Substitutions in a minibinder against a DUF922 protein

The target is a DUF922 domain-containing protein from Pinirhizobacter soli, and the sequence used here may cover only one domain of it. The binder is a 74-residue miniprotein with an N-terminal strand followed by three helices. Every structure and every effect on binding described here comes from computation, not from measurement.

Target sequence: MFFAPPPAPPAVVVPDTEIVERSSHYDIKATDEPGIVKEMNEKGPSSYWAYTNGNVNSWWSTKQVGATCVLVNPGVRVNINIVYPSWAPPAGVKPQVITKWDAMLKAMVRHEGEHAQFAKDQGNALTTVLREHSHDSSCQRLESYLKKKSNELQKKRDAADLDLDKRTGHGSMEGVAISW

Starting binder sequence: MKKYFIDQGGKEQNKRFKKDIRRLLKKAVKTGKLELMKQRVSFFADFDYEGKRKFAAKMMKKIKKLIKKEKKAA

Folding the sequences together gives this model.
Amino acid sequence: MFFAPPPAPPAVVVPDTEIVERSSHYDIKATDEPGIVKEMNEKGPSSYWAYTNGNVNSWWSTKQVGATCVLVNPGVRVNINIVYPSWAPPAGVKPQVITKWDAMLKAMVRHEGEHAQFAKDQGNALTTVLREHSHDSSCQRLESYLKKKSNELQKKRDAADLDLDKRTGHGSMEGVAISW
Amino acid sequence: MKKYFIDQGGKEQNKRFKKDIRRLLKKAVKTGKLELMKQRVSFFADFDYEGKRKFAAKMMKKIKKLIKKEKKAA
Repeated sequence: MFFAPPPAPPAVVVPDTEIVERSSHYDIKATDEPGIVKEMNEKGPSSYWAYTNGNVNSWWSTKQVGATCVLVNPGVRVNINIVYPSWAPPAGVKPQVITKWDAMLKAMVRHEGEHAQFAKDQGNALTTVLREHSHDSSCQRLESYLKKKSNELQKKRDAADLDLDKRTGHGSMEGVAISW
Repeated sequence: MKKYFIDQGGKEQNKRFKKDIRRLLKKAVKTGKLELMKQRVSFFADFDYEGKRKFAAKMMKKIKKLIKKEKKAA
């Protein structure tokens, strides 16, 4: 009596992570450093002058096919929204104010870009999990594994976000600051 | 066939964000800057993370009530 080798699991296509990144802004009209900082403190999305929101959506269906549960139509999307200050310097603003603004804004874009990258890393890692674990012996096992891995990746992303802000003083130690 | 959807954002970042918005609302009430606070909260209506959208809607309702109260007292 011979056992035939078990049939291969059905192929599951997990598309590349879909990344959607958008930005919005609030306007600064001030003419000097104290005014710029005051407006950012008043108009910013929070106590900070910029804010990165990044969320990771994932979806799938499961189907039991004999002794194997498989993913059906899985996918991952990362949605990133960043809020920035926008300043069109009024006529007569001193060049040094514009220089300080440009340097601050460049540092801010880089800092918020790092937060955005952590969300992208989370989404890409989740796509990899779906590809590497696209089937299991039961749908309950498959679902439990994927939920556990999703939560682990969320904790990793949260730690990266907190560590970045702790290391950099929310960017201020990297140039997200204006002095006068 | 059973369908799943998971929507995840930064949990610690969201907690700190909500605390910060509540604190800033209290300050806006004390300083009379509720229209500015309304603008600030509106940024979050477009976020895809449902938790922030629900929070923004809740805060927007509260701000609108407070603005009406200020207009009646004026």

The site centers on an exposed strand of the target, from Tyr51 to Thr62. On one side lies a helix bearing Glu143, Lys147, Ser150, Gln154 and Asp158. On the other are the sheet face around Asn81 and Val83 and a helix end and loop running from Asn41 to Ser47. In the starting model, the binder's strand pairs with the target's through backbone hydrogen bonds, while its helices and loops cover the sheet face and the target loop.

Each trial is compared with the reference, meaning the best design so far, which is initially the starting sequence. Substitutions always refer to the binder.

Trial 1 combines G9P and R40N and is predicted to be very harmful. In the reference, the binder's Gly9, just past its strand, makes a backbone hydrogen bond to the target's Gln154. Arg40, in the binder's second helix, hydrogen bonds to the backbone of target residues Asn41, Glu42 and Gly44. The variant cannot be placed reliably, so its contacts are unknown. Proline restricts the backbone and asparagine has far less reach than arginine, and either could be responsible.

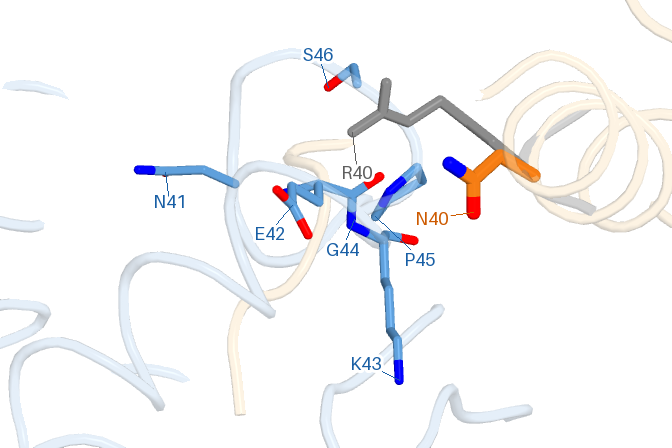
R40N, with the variant laid onto the earlier design's pose, shows the old side chain in gray, the new one in orange and target residues Asn41 to Ser46 in blue. The close-ups each come from a single predicted structure, whose polar contacts are dashed; the text follows the consensus of the predictions, so the two can differ.

Trial 2, F5P, is predicted to be harmful. The binder's Phe5 sits in the middle of its strand and rests against the target's Asn57 and Trp59. With proline there, no dependable binding mode emerges. Losing the aromatic surface and distorting the paired strand are both plausible causes.

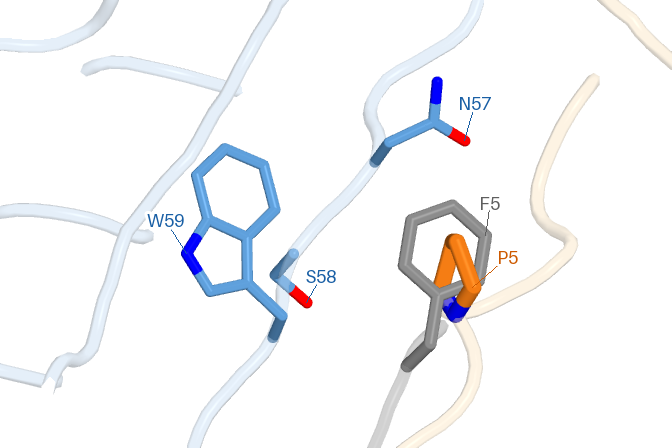
F5P is shown with target residues Asn57, Ser58 and Trp59.

In trial 3, Q8E is predicted to be harmful. Gln8, at the end of the binder's strand, pairs with the target's Val56, hydrogen bonds to the backbone of Ser150 and lies against Ser150 and Gln154. Glutamate keeps only the strand pairing. The likely reason is that a glutamine amide can donate a hydrogen bond to a backbone carbonyl, whereas a carboxylate of nearly the same shape cannot.

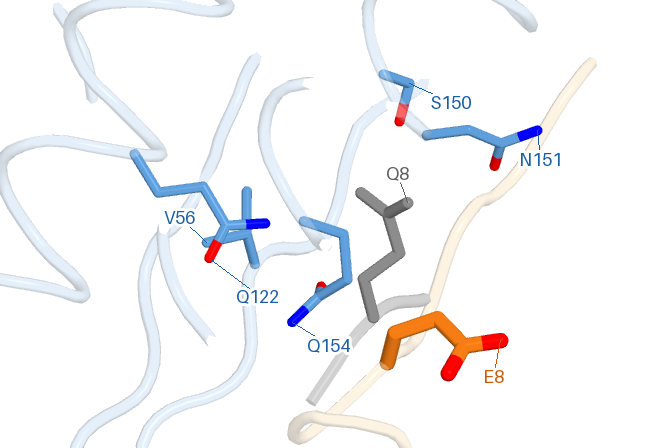
Q8E is shown with target residues Val56, Gln122, Ser150 and Gln154.

Y4N and G10S, made together in trial 4, are predicted to be harmless but bring no gain, so the reference stays. In the binder's strand, Asn4 retains the tyrosine's backbone pairing and contact with the target's Trp60 and its hydrogen bond to Glu143, but loses the close fit against Glu143 and Lys147. In the following loop, where glycine only grazed the target, Ser10 meets the target's Arg157 and hydrogen bonds to Asp158. Both changes may be minor, or they may cancel.

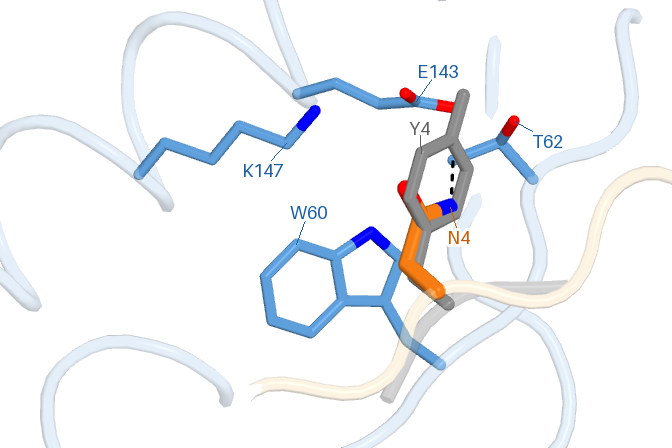
Y4N is shown with target residues Trp60, Thr62, Glu143 and Lys147.

Trial 5 makes F47L, which is predicted to be harmful. Phe47, in the loop after the binder's second helix, lies on the target's Asn53 and Asn81, and the leucine variant has no trustworthy placement. Since leucine is also hydrophobic, this patch of sheet seems to need the breadth or flatness of a ring.

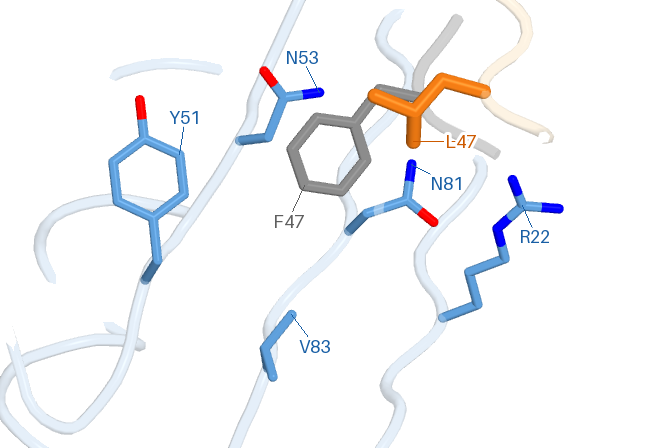
F47L is shown with target residues Tyr51, Asn53, Asn81 and Val83.

The pairing of Y4K with K52R in trial 6 is predicted to be very harmful. It replaces the tyrosine on the target's Trp60, along with a lysine in the binder's third helix that hydrogen bonds to the target's Tyr51 and Asn53. The modelled complex is too uncertain to read. Lys4 might be repelled by the target's Lys147, or the bulkier Arg52 might not fit, but the trial cannot separate them.

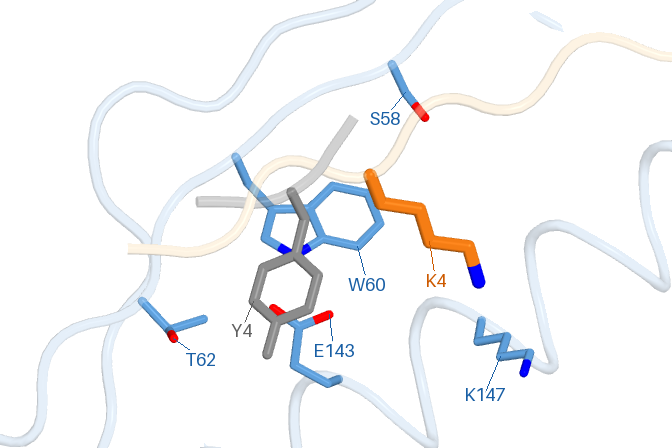
Y4K is shown with target residues Trp60, Thr62, Glu143 and Lys147.

In trial 7, R40K is predicted to be helpful, and the variant becomes the reference. Like arginine, Lys40 hydrogen bonds to the backbone of the target's Asn41 and Gly44. It gives up the bond to Glu42 and adds bonds to Ser46. A compact ammonium group on a long chain may suit this cluster of carbonyls at the end of a helix. The binder also shifts, and its strand slips out of the original register: its Lys2 and Tyr4 no longer pair with the target's Thr62 and Trp60. The gain may therefore not be purely local.

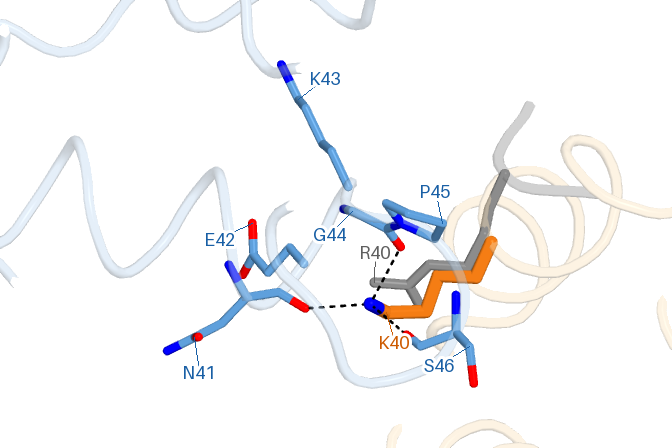
R40K is shown with target residues Asn41, Glu42, Gly44, Pro45 and Ser46.

Trial 8, F5W with E50R, is predicted to be harmful. In the shifted reference, the binder's Phe5 pairs with the target's Ser58 and touches Trp60, whereas Trp5 lies against Asn57 and Trp59, as the phenylalanine did at the start. Glu50, in the binder's third helix, forms a salt bridge with the target's Arg157, though it is also near Asp161. Arg50 holds no lasting contact. The lost salt bridge could explain the result, but so could the larger ring.

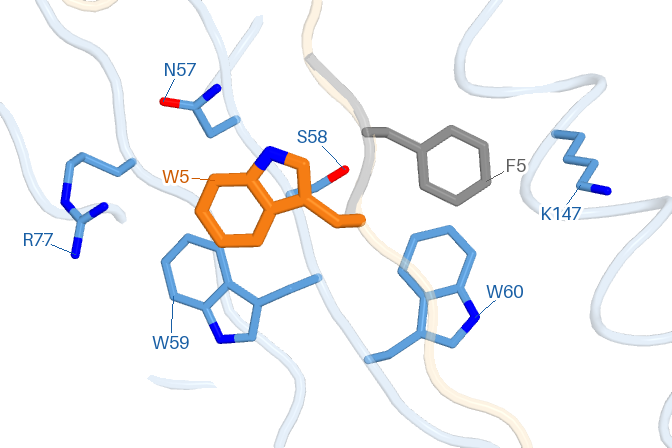
F5W is shown with target residues Asn57, Ser58, Trp59 and Trp60.

Trial 9 introduces M1D and Y49D, which together are predicted to be very helpful and are both carried forward. The binder's N-terminal methionine only brushed the target, while Asp1 lies against the target's Lys63, a plausible charge match although no salt bridge is seen. In the binder's loop, Tyr49 rested on the target's Asn53 and Asn81. Asp49 instead hydrogen bonds to Asn53 and touches Asn55, and a small acceptor may suit these amides better. The binder shifts again, restoring the original strand pairing with the target's Trp60 and Thr62. Neither substitution can be credited alone.

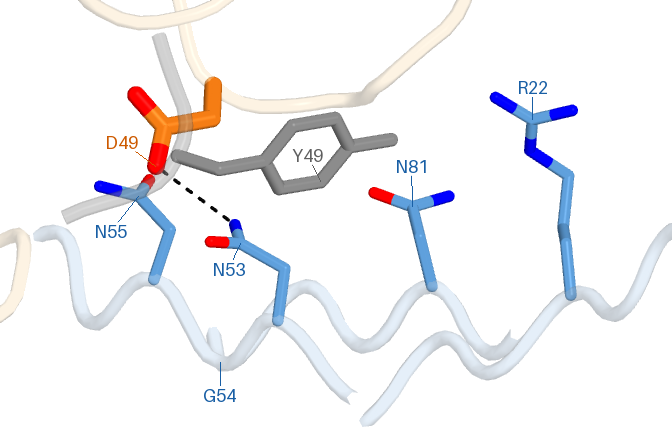
Y49D is shown with target residues Asn53, Asn55 and Asn81.

In trial 10, K2R with G10S is predicted to be harmless, with no advantage to carry forward. The binder's Arg2 keeps the backbone pairing with the target's Thr62 and adds a backbone bond to Ser61 and a salt bridge to Glu143. Its Ser10 again hydrogen bonds to the target's Asp158. The extra contacts bring no evident benefit, perhaps because exposed polar groups are about as well satisfied by water.

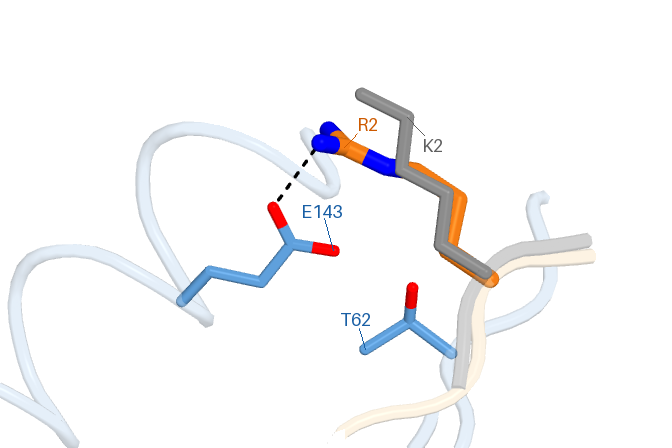
K2R is shown with target residues Thr62 and Glu143.

D7E and G10S, in trial 11, are likewise predicted to be harmless, and the reference is unchanged. Asp7, in the binder's strand, hydrogen bonds to the target's Asn55 and Asn57. The longer glutamate touches both but bonds only to Asn55, while the binder's Ser10 repeats its bond to the target's Asp158. Either acid appears acceptable at position 7.

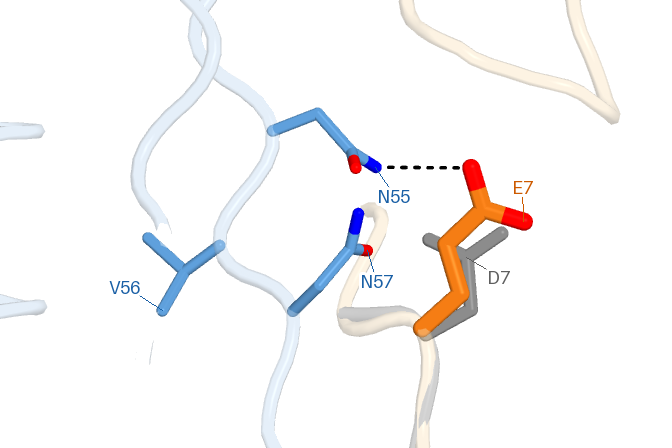
D7E is shown with target residues Asn55, Val56 and Asn57.

Trial 12, K3E with K11L, is predicted to be harmless and is not retained. Position 3 of the binder's strand only skims the target's Trp60 and Ser61, whichever charge it carries. Lys11, at the start of the binder's first helix, has a marginal contact with the target's Asp158, which leucine loses. Neither side chain seems to contribute much.

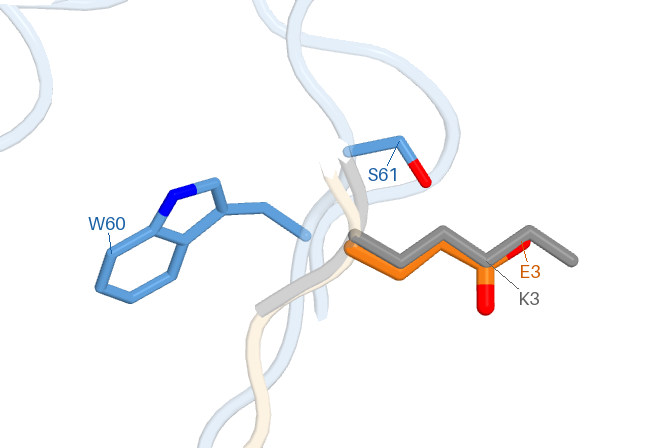
K3E is shown with target residues Trp60 and Ser61.

Trial 13 pairs D7E with Q13R, a combination predicted to be helpful that becomes the reference. The binder's Glu7 again bonds to the target's Asn55. In the binder's first helix, Gln13 made only slight contact, but Arg13 extends along the target's Tyr51, His115 and Asp161, hydrogen bonds to His115 and the Thr52 backbone, and forms a salt bridge with Asp165. The binder's Gln8 also gains a bond to the target's Gln122, and the backbone at binder positions 11 and 12 bonds to the target's Asp158. Because D7E gave no gain in trial 11, arginine reaching into this acidic patch is the likelier cause, although it is not tested alone.

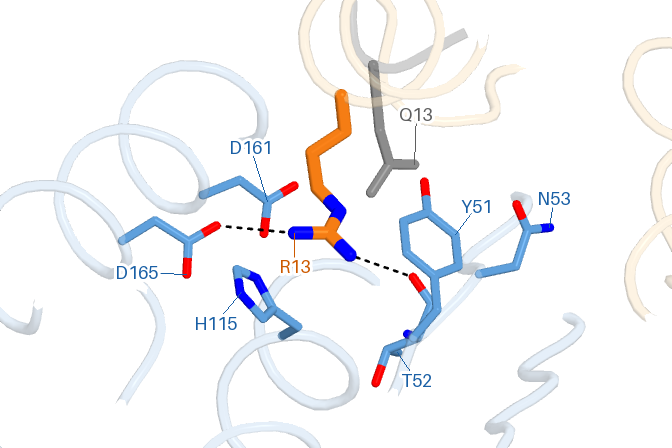
Q13R is shown with target residues Tyr51, Thr52, His115, Asp161 and Asp165.

In trial 14, R13D with R23L is predicted to be harmful. The binder's Asp13 loses the arginine's whole network and merely grazes the target's Asn53, as might be expected of a short acid facing an acidic patch. The neighboring backbone bonds to the target's Asp158 also disappear. Further along the same binder helix, Leu23 cannot replace the arginine's hydrogen bond to the target's Ser47, so it may share the blame.

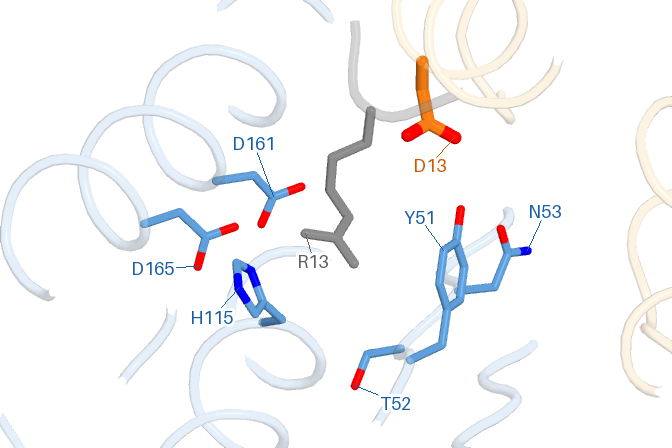
R13D is shown with target residues Tyr51, Asn53, His115, Asp161 and Asp165.

Trial 15 combines Y4K and E7Y and is predicted to be harmful. The binder's Lys4 keeps its backbone pairing with the target's Trp60 and forms a salt bridge with Glu143, but lacks the tyrosine's side-chain packing. Its Tyr7 touches the target's Asn55 without hydrogen bonding, and its Gln8 loses contact with Ser150 and Gln154. Both variants containing Y4K fare poorly, which casts suspicion on the lysine without isolating it.

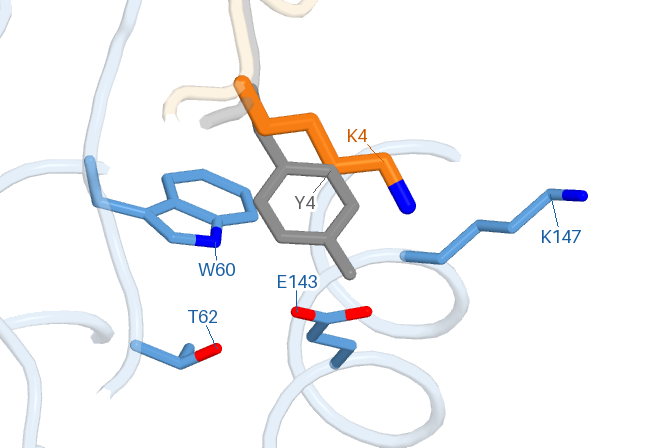
Y4K is shown with target residues Trp60, Thr62, Glu143 and Lys147.

K11V with F47K, in trial 16, is predicted to be very harmful. The binder's Val11 preserves the backbone bond to the target's Asp158 and adds contact with Gln154. In this reference its Phe47 spans the target's Tyr51, Asn53, Asn81 and Val83, and of these Lys47 keeps only Asn81. Given that leucine was tolerated at position 11 and harmful at position 47, the lost ring is the more probable cause.

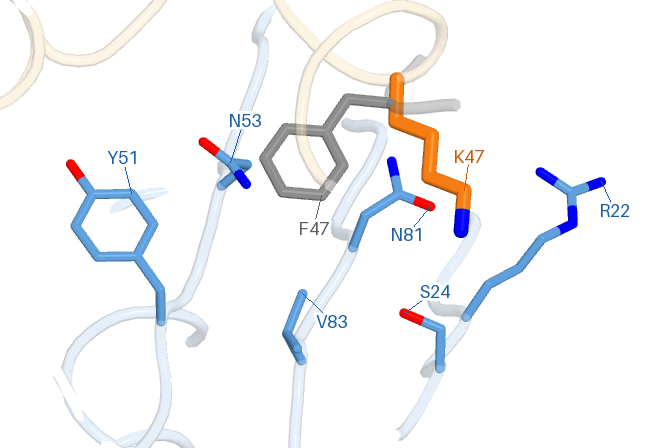
F47K is shown with target residues Tyr51, Asn53, Asn81 and Val83.

The best design overall comes from trial 13 and carries M1D, D7E, Q13R, R40K and Y49D. It is predicted to be a large improvement on the start, and its interface is modelled with confidence.

Final binder sequence: DKKYFIEQGGKERNKRFKKDIRRLLKKAVKTGKLELMKQKVSFFADFDDEGKRKFAAKMMKKIKKLIKKEKKAA

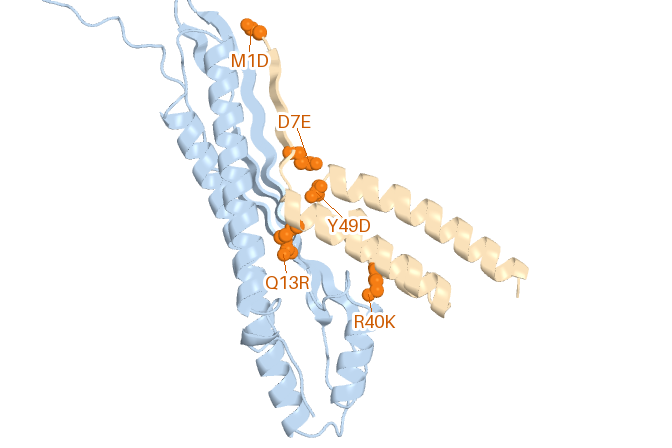
The whole final complex is shown with the target in pale blue, the binder in pale orange and the side chains that differ from the start as orange spheres.

Against this target, the predictions favor a binder strand that pairs with the target's Val56, Ser58, Trp60 and Thr62. Along that strand, they favor phenylalanine at position 5, either acid at 7, and glutamine at 8 to donate a hydrogen bond to the target's Ser150 backbone. Position 4 accommodates tyrosine or, alongside G10S, asparagine. Beyond the strand, the preferred side chains are arginine at 13 for the target's His115 and Asp165, lysine at 40 for the backbone from target Asn41 to Ser46, and phenylalanine at 47 to cover the target's sheet. Aspartates at binder positions 1 and 49 are favored as a pair.

The predictions argue against proline within the strand, glutamate at position 8 and loss of the ring at 47. Less certainly, because they appear only in pairs, they also disfavor lysine at 4, proline at 9, aspartate at 13, asparagine at 40 and arginine at 50. Binder positions 2, 3, 10 and 11 appear tolerant, and the added polar contacts at 2 and 10 bring no predicted gain in binding.